Design review of a minibinder against a Vibrio DUF6985 domain-containing protein

Target sequence: MGLMMKIIDSVFGELTFDDYDWVNNIDISIFGKTTNIELVVQPNDDENSIFDEQRMAYDDFVNNKDKLIKDIELAVAKYYKEVLLNTGRAQVDDKEIPDLVEPLSLIFPMVLNAGETRVGLSFNADCDPEHGIGVLLKNGNIEEVSTEDIVL

Starting binder: SLRNEKYEEIEKRLRELIRAYRNNNDDDDDDDDEELYGAGLSLVDEYDDDEGYFIYQSFERIMKRIRKRKQR

Predicted structure:
Amino acid sequence: MGLMMKIIDSVFGELTFDDYDWVNNIDISIFGKTTNIELVVQPNDDENSIFDEQRMAYDDFVNNKDKLIKDIELAVAKYYKEVLLNTGRAQVDDKEIPDLVEPLSLIFPMVLNAGETRVGLSFNADCDPEHGIGVLLKNGNIEEVSTEDIVL
Amino acid sequence: SLRNEKYEEIEKRLRELIRAYRNNNDDDDDDDDEELYGAGLSLVDEYDDDEGYFIYQSFERIMKRIRKRKQR
Repeated sequence: MGLMMKIIDSVFGELTFDDYDWVNNIDISIFGKTTNIELVVQPNDDENSIFDEQRMAYDDFVNNKDKLIKDIELAVAKYYKEVLLNTGRAQVDDKEIPDLVEPLSLIFPMVLNAGETRVGLSFNADCDPEHGIGVLLKNGNIEEVSTEDIVL
Repeated sequence: SLRNEKYEEIEKRLRELIRAYRNNNDDDDDDDDEELYGAGLSLVDEYDDDEGYFIYQSFERIMKRIRKRKQR
């Protein structure tokens, strides 16, 4: 029973516990493609409970999706090109970026500060296959774009 | 409030350790998990029991996701 615990959350819907996280799959439309990715909700480690701030973060992301996705696309493309530049590799056109990155997970990190929302979005990226790309949102704004570890 | 500030600092240190290790290591992936695990355990030893547990759980969760990403 323990490894396959399931709940139905009022906001996230059905979630399955995967050792450390509540998980499911969702579709995301980004870079002109719809991809089925992992949904990850990182619970309170004492009770495996979900925070209200995580529910708020999901609702806010969905309600502002058109703007947030455009902001994320621009930020990921900028970061991708910076990685190429910093490693001495040939640049790519913005039109090539959609074929060079792949979204992997939408992550709702554990709440550490009351009232703060965080959302993570992770990607595979051909510029850095080992480390990927992570985009961290705090309170509805892009806080950081870096390697994937910042959102795991 | 004090707990939140301390745990936020701990999370930042853990992520900086993981990033620094992965950014400085261009070698074969076969050994990366063991070296990161050793570094993570050293970080746990710097803190008391409650904080160390948080670091350990966070580190294991992050490592599980990194390993899942690399597996076929």

All structures and binding effects described here are computed predictions, not laboratory measurements.

Changing the binder's arginine 61 to valine and arginine 65 to alanine is predicted to make it far looser than the starting design, which is the first baseline. In helix 3, Arg61 lies against the target's Tyr20, Asp21 and Gln42, while Arg65 forms salt bridges with the target's Asp21 and Glu38 and rests on Val40 and Leu152. With both shortened, no reliable bound arrangement emerges. Losing positive charge beside an acidic surface is a plausible cause, though neither edit is tested alone.

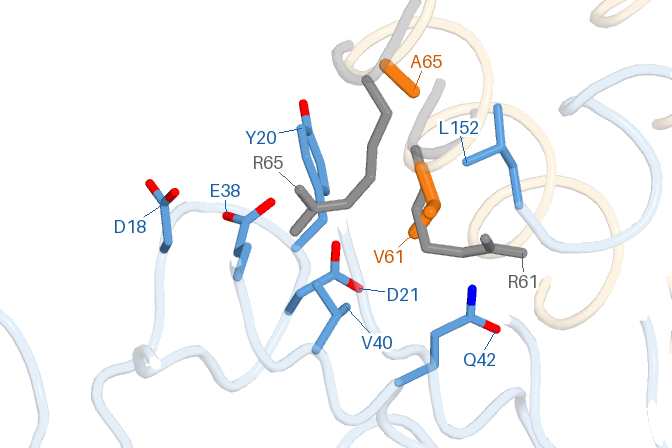
Arginine 61 to valine and arginine 65 to alanine near the target's Tyr20, Asp21 and Glu38, with old side chains gray, new ones orange and target residues blue. Each close-up shows one of several predicted models, with close polar atoms joined by dashes; a bond that most other predictions lack is treated as absent in the text.

Following the edit of isoleucine 62 to tryptophan, the complex shows impaired predicted binding. Ile62, in helix 3, touches the target's Leu152. Tryptophan also reaches the target's Glu148 and Asp149, but the binder shifts and its Arg15 loses hydrogen bonds to the target backbone. The ring may be too bulky to fit without displacing its neighbours.

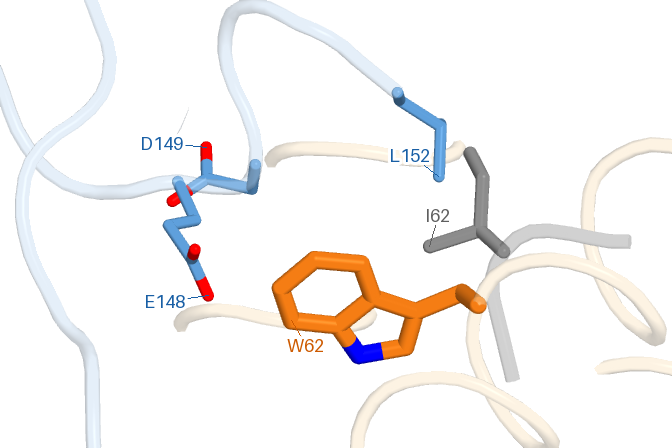
Isoleucine 62 to tryptophan, with the target's Glu148, Asp149 and Leu152.

Once arginine 65 is changed to leucine, the binder is expected to grip the target more loosely than the baseline does. Leucine sits against the target's Glu148 and Leu152 but cannot form the salt bridges to Asp21 and Glu38. The binder's Arg61 takes over the pairing with Asp21, apparently without making up the loss.

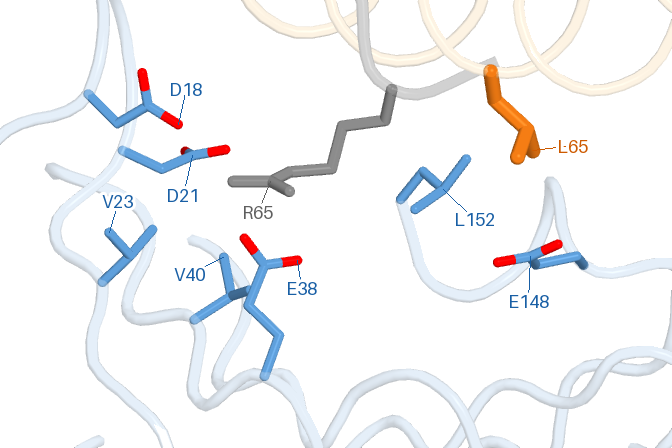
Arginine 65 to leucine, with the target's Asp21, Glu38, Glu148 and Leu152.

Per the model, isoleucine 18 to arginine together with arginine 65 to tryptophan probably impairs recognition of the target. Position 18, in helix 1, goes from no lasting contact to a hydrogen bond with the backbone of the target's Asp149. Trp65 gives up arginine's salt bridges to lie against the target's His131, Glu148, Asp149 and Leu152. The binder also shifts, breaking the salt bridges of its Glu8 and Glu11. The new contacts seem insufficient compensation, although the edits cannot be judged separately.

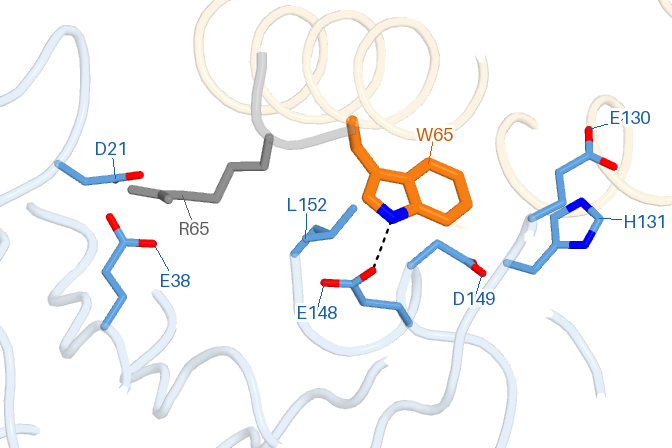
Arginine 65 to tryptophan, with the target's Asp21, Glu38, His131 and Glu148.

The arginine 65 to asparagine variant is predicted to bind less avidly than the baseline. Asparagine is polar but short and neutral, and it keeps only the contact with the target's Leu152. The binder's Arg61 again pairs with the target's Asp21, but polarity alone appears not to replace the charge at position 65.

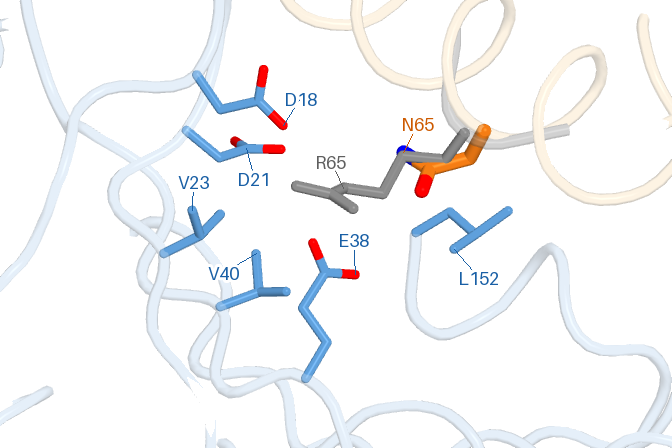
Arginine 65 to asparagine, with the target's Asp21, Glu38 and Leu152.

Arginine 65 to glutamine is computed to give a looser binder than the baseline. Despite its extra length over asparagine, glutamine also touches only the target's Leu152. Every replacement at this position forfeits the salt bridges to the target's Asp21 and Glu38, which suggests that the site wants a long, positive side chain.

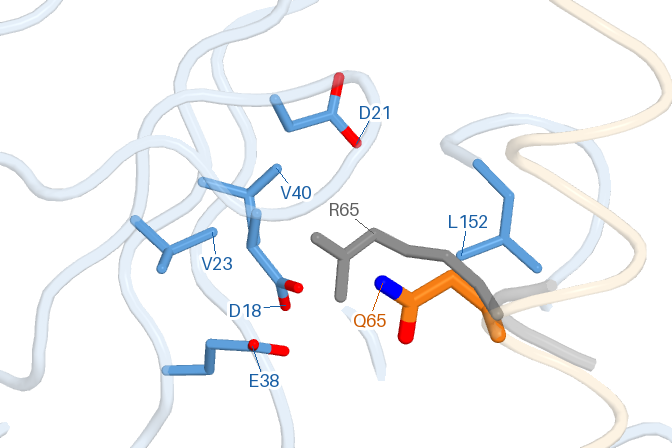
Arginine 65 to glutamine, with the target's Asp21, Glu38 and Leu152.

After leucine 36 to alanine and lysine 64 to histidine, the complex shows improved predicted binding, and this variant becomes the baseline. Position 36, in helix 2, has no persistent target contact either way. In helix 3, histidine trades lysine's salt bridges with the target's Asp18 and Asp19 for a hydrogen bond to the Asp18 side chain, keeping the bond to its backbone and the contact with Tyr20. Those salt bridges appear dispensable, but the gain cannot be assigned to either edit.

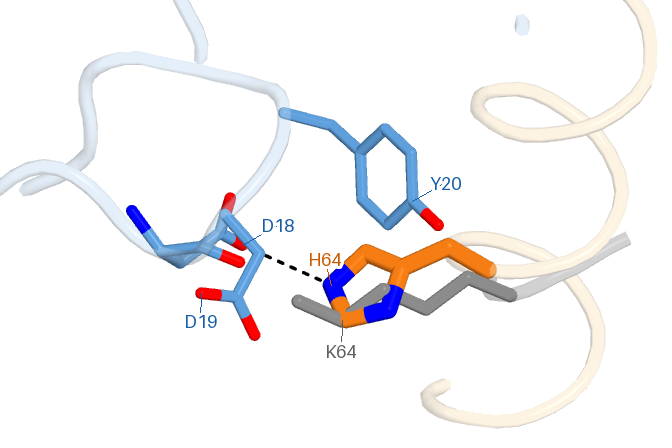
Lysine 64 to histidine, with the target's Asp18, Asp19 and Tyr20.

With tyrosine 7 changed to isoleucine and arginine 22 to aspartate, both in helix 1, the binder is predicted to grip far more loosely than the baseline. Either residue at position 7 only grazes the target's Leu112. Arg22 forms a salt bridge with the target's Glu130 and hydrogen-bonds to its backbone. Aspartate bonds to the target's His131 instead and puts negative charge beside Glu130, and the binder shifts. Repulsion is a reasonable suspect, though Ile7 may contribute.

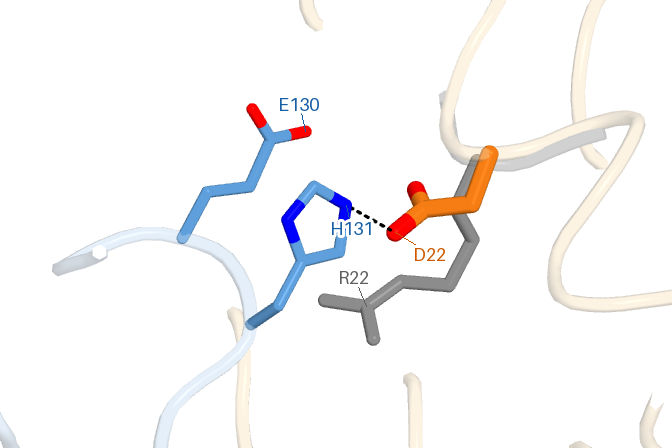
Arginine 22 to aspartate, with the target's Glu130 and His131.

Tyrosine 7 to phenylalanine with glutamate 8 to aspartate probably weakens recognition in the model. Phe7 brushes the target's Leu112 as tyrosine does. Asp8 keeps the hydrogen bond to the target's Asn113 and no longer sits near the like-charged Glu116, but loses the salt bridge to Lys138. Its shorter reach may matter, although the effect of the lost tyrosine hydroxyl is not separated out.

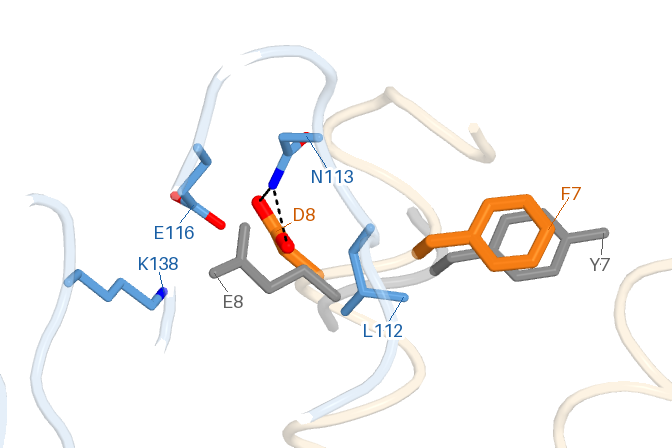
Glutamate 8 to aspartate and tyrosine 7 to phenylalanine, with the target's Leu112, Asn113 and Lys138.

The variant combining serine 1 to asparagine and phenylalanine 54 to leucine is expected to bind less avidly than the baseline. Position 1 stays clear of the target. Phe54, in helix 3, covers the target's hydrophobic Met110 and Leu112, whereas the smaller leucine holds on to neither. That lost packing is the likelier cause, though the edits come together.

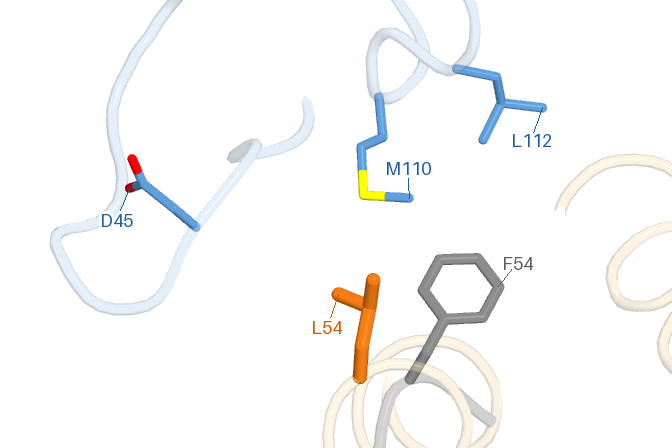
Phenylalanine 54 to leucine, with the target's Met110 and Leu112.

Histidine 64 to alanine is predicted to leave the binder neither tighter nor looser than the baseline, which keeps histidine. Alanine loses the hydrogen bonds to the target's Asp18 but still touches Tyr20. Those bonds therefore seem to add little, and they are a doubtful explanation for the earlier gain.

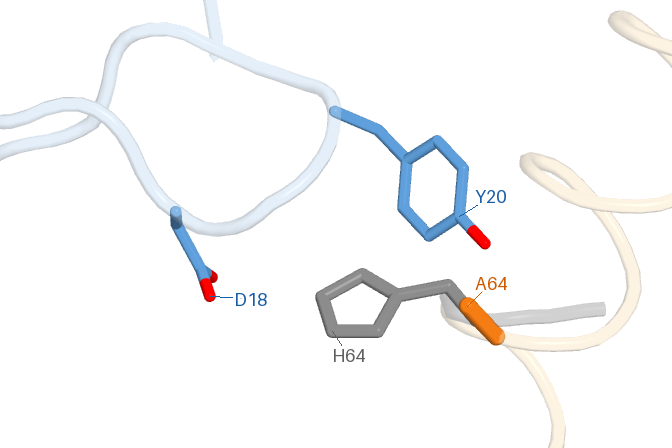
Histidine 64 to alanine, with the target's Asp18 and Tyr20.

Following glutamate 60 to aspartate, predicted binding is essentially unchanged, and the edit is not kept. Both side chains lean on the target's Tyr20 from helix 3, so this contact apparently does not need glutamate's extra length.

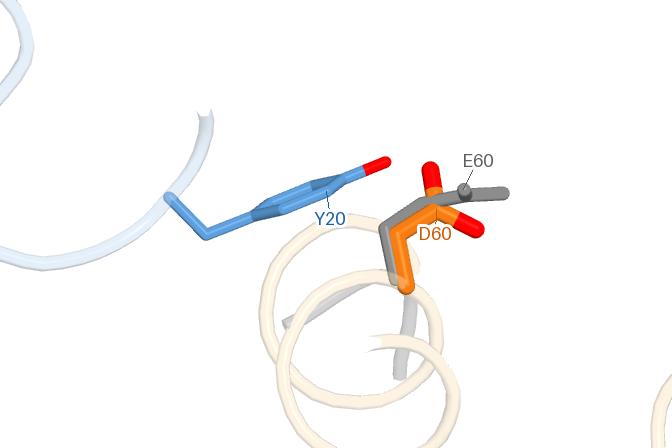
Glutamate 60 to aspartate, with the target's Tyr20.

Once arginine 22 becomes lysine, the binder is expected to grip about as tightly as the baseline, which retains arginine. Lysine loses the salt bridge to the target's Glu130 and the contact with His131, yet still hydrogen-bonds to the Glu130 backbone. A positive side chain able to donate that bond may be enough.

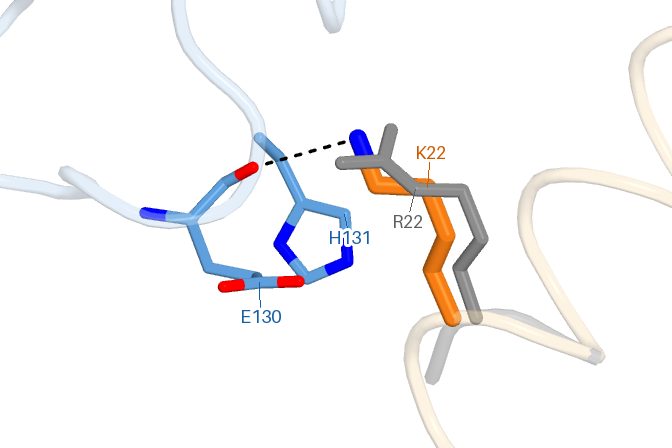
Arginine 22 to lysine, with the target's Glu130 and His131.

According to the model, arginine 15 to serine probably enhances recognition, and it enters the baseline. Arg15, in helix 1, bonds to the backbone of the target's Asp149 and Leu152 and touches Ile150, but sits close to the target's positive Arg118. Serine removes that like-charge pairing and hydrogen-bonds to the Asp149 side chain. The binder's Tyr7 and Ile18 now settle against the target's Leu112 and Asp149, respectively, suggesting that a small neutral residue lets the helix seat better. The binder's Glu8 loses its salt bridge to the target's Lys138, so that pairing is evidently not essential.

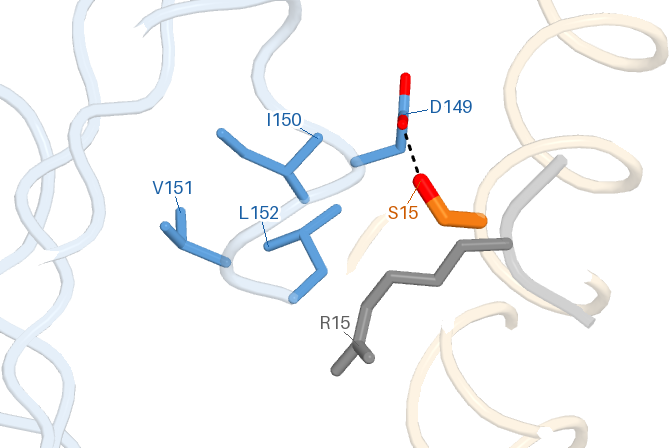
Arginine 15 to serine, with the target's Asp149, Ile150 and Leu152.

The arginine 22 to methionine variant is predicted to bind less avidly than the baseline. Here Arg22 bonds to the backbone of the target's Glu130 and forms a salt bridge with Glu148, whereas methionine merely rests on His131. Set beside the lysine result, this suggests that charge and hydrogen bonding matter more than length alone.

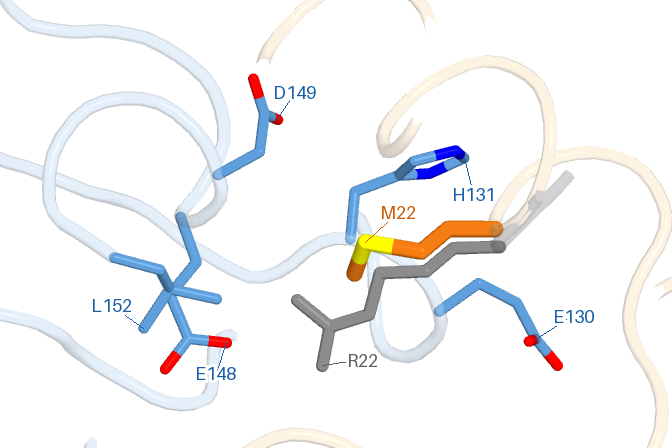
Arginine 22 to methionine, with the target's Glu130, His131 and Glu148.

Glycine 40 to methionine is computed to make the binder tighter, and it is carried into the baseline. Neither residue has a lasting target contact, and elsewhere the interface only loses contacts, so these do not explain the gain. Glycine is a poor helix former, and methionine may stabilise helix 2.

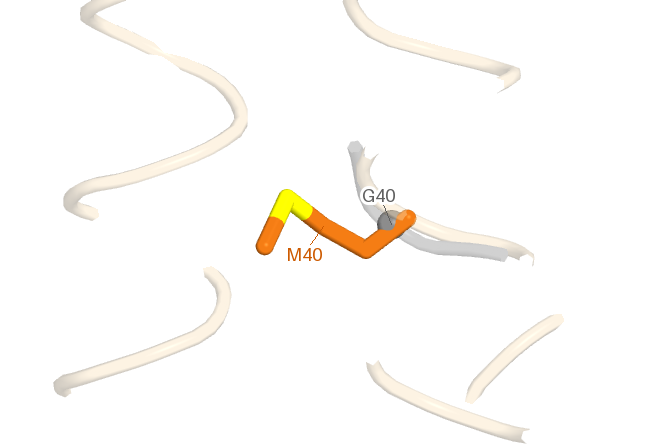
Glycine 40 to methionine, with no target residue close enough to draw.

After leucine 2 to glycine, the complex shows about the same predicted binding, and leucine stays. Leu2, in the binder's N-terminal loop, touches the target's Phe51 and Val111, while glycine makes no consistent contact. This peripheral packing seems to contribute little.

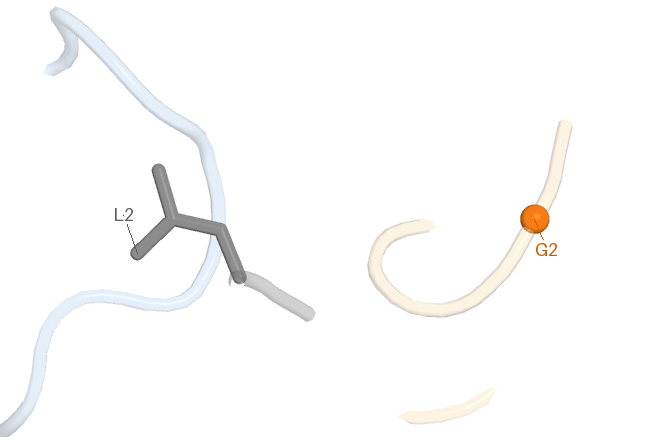
Leucine 2 to glycine, with the old binder laid onto the new pose and no target residue close enough to draw.

The best design carries arginine 15 to serine, leucine 36 to alanine, glycine 40 to methionine and lysine 64 to histidine. It is predicted to bind far better than the starting design, with a confidently modelled interface.

Final binder: SLRNEKYEEIEKRLSELIRAYRNNNDDDDDDDDEEAYGAMLSLVDEYDDDEGYFIYQSFERIMHRIRKRKQR

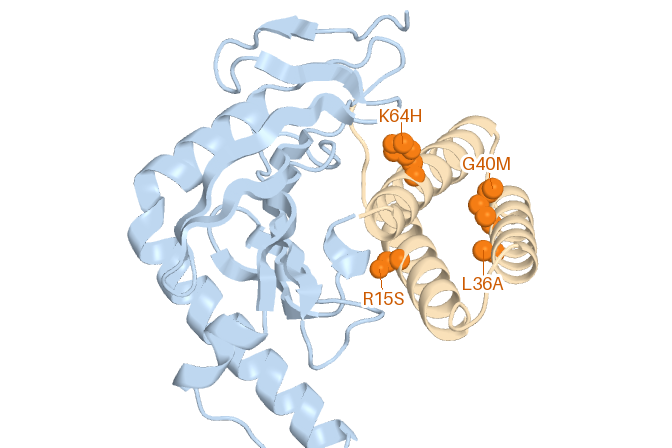
The whole final complex, with the target pale blue, the binder pale orange and the side chains that differ from the start as orange spheres.

The predictions favor a binder that meets this target's acidic patches with long, positive side chains. The clearest cases are arginine at position 65, facing the target's Asp21 and Glu38, and arginine or lysine at 22, near Glu130. The binder's Arg19, Lys68 and Arg69 also form salt bridges, though they are untested. Position 15, near the target's Arg118, does better with a small, neutral serine that bonds to Asp149.

On weaker evidence from paired edits, the predictions favor keeping the binder's Arg61, Tyr7 and Glu8, along with Phe54 over the target's Met110. Positions 2, 60 and 64 tolerate the smaller residues tried, and methionine is preferred to glycine at 40, away from the interface. The changes to avoid are neutral replacements at 65, methionine or probably an acid at 22, and tryptophan at 62, where isoleucine appears to suit the space beside the target's Leu152.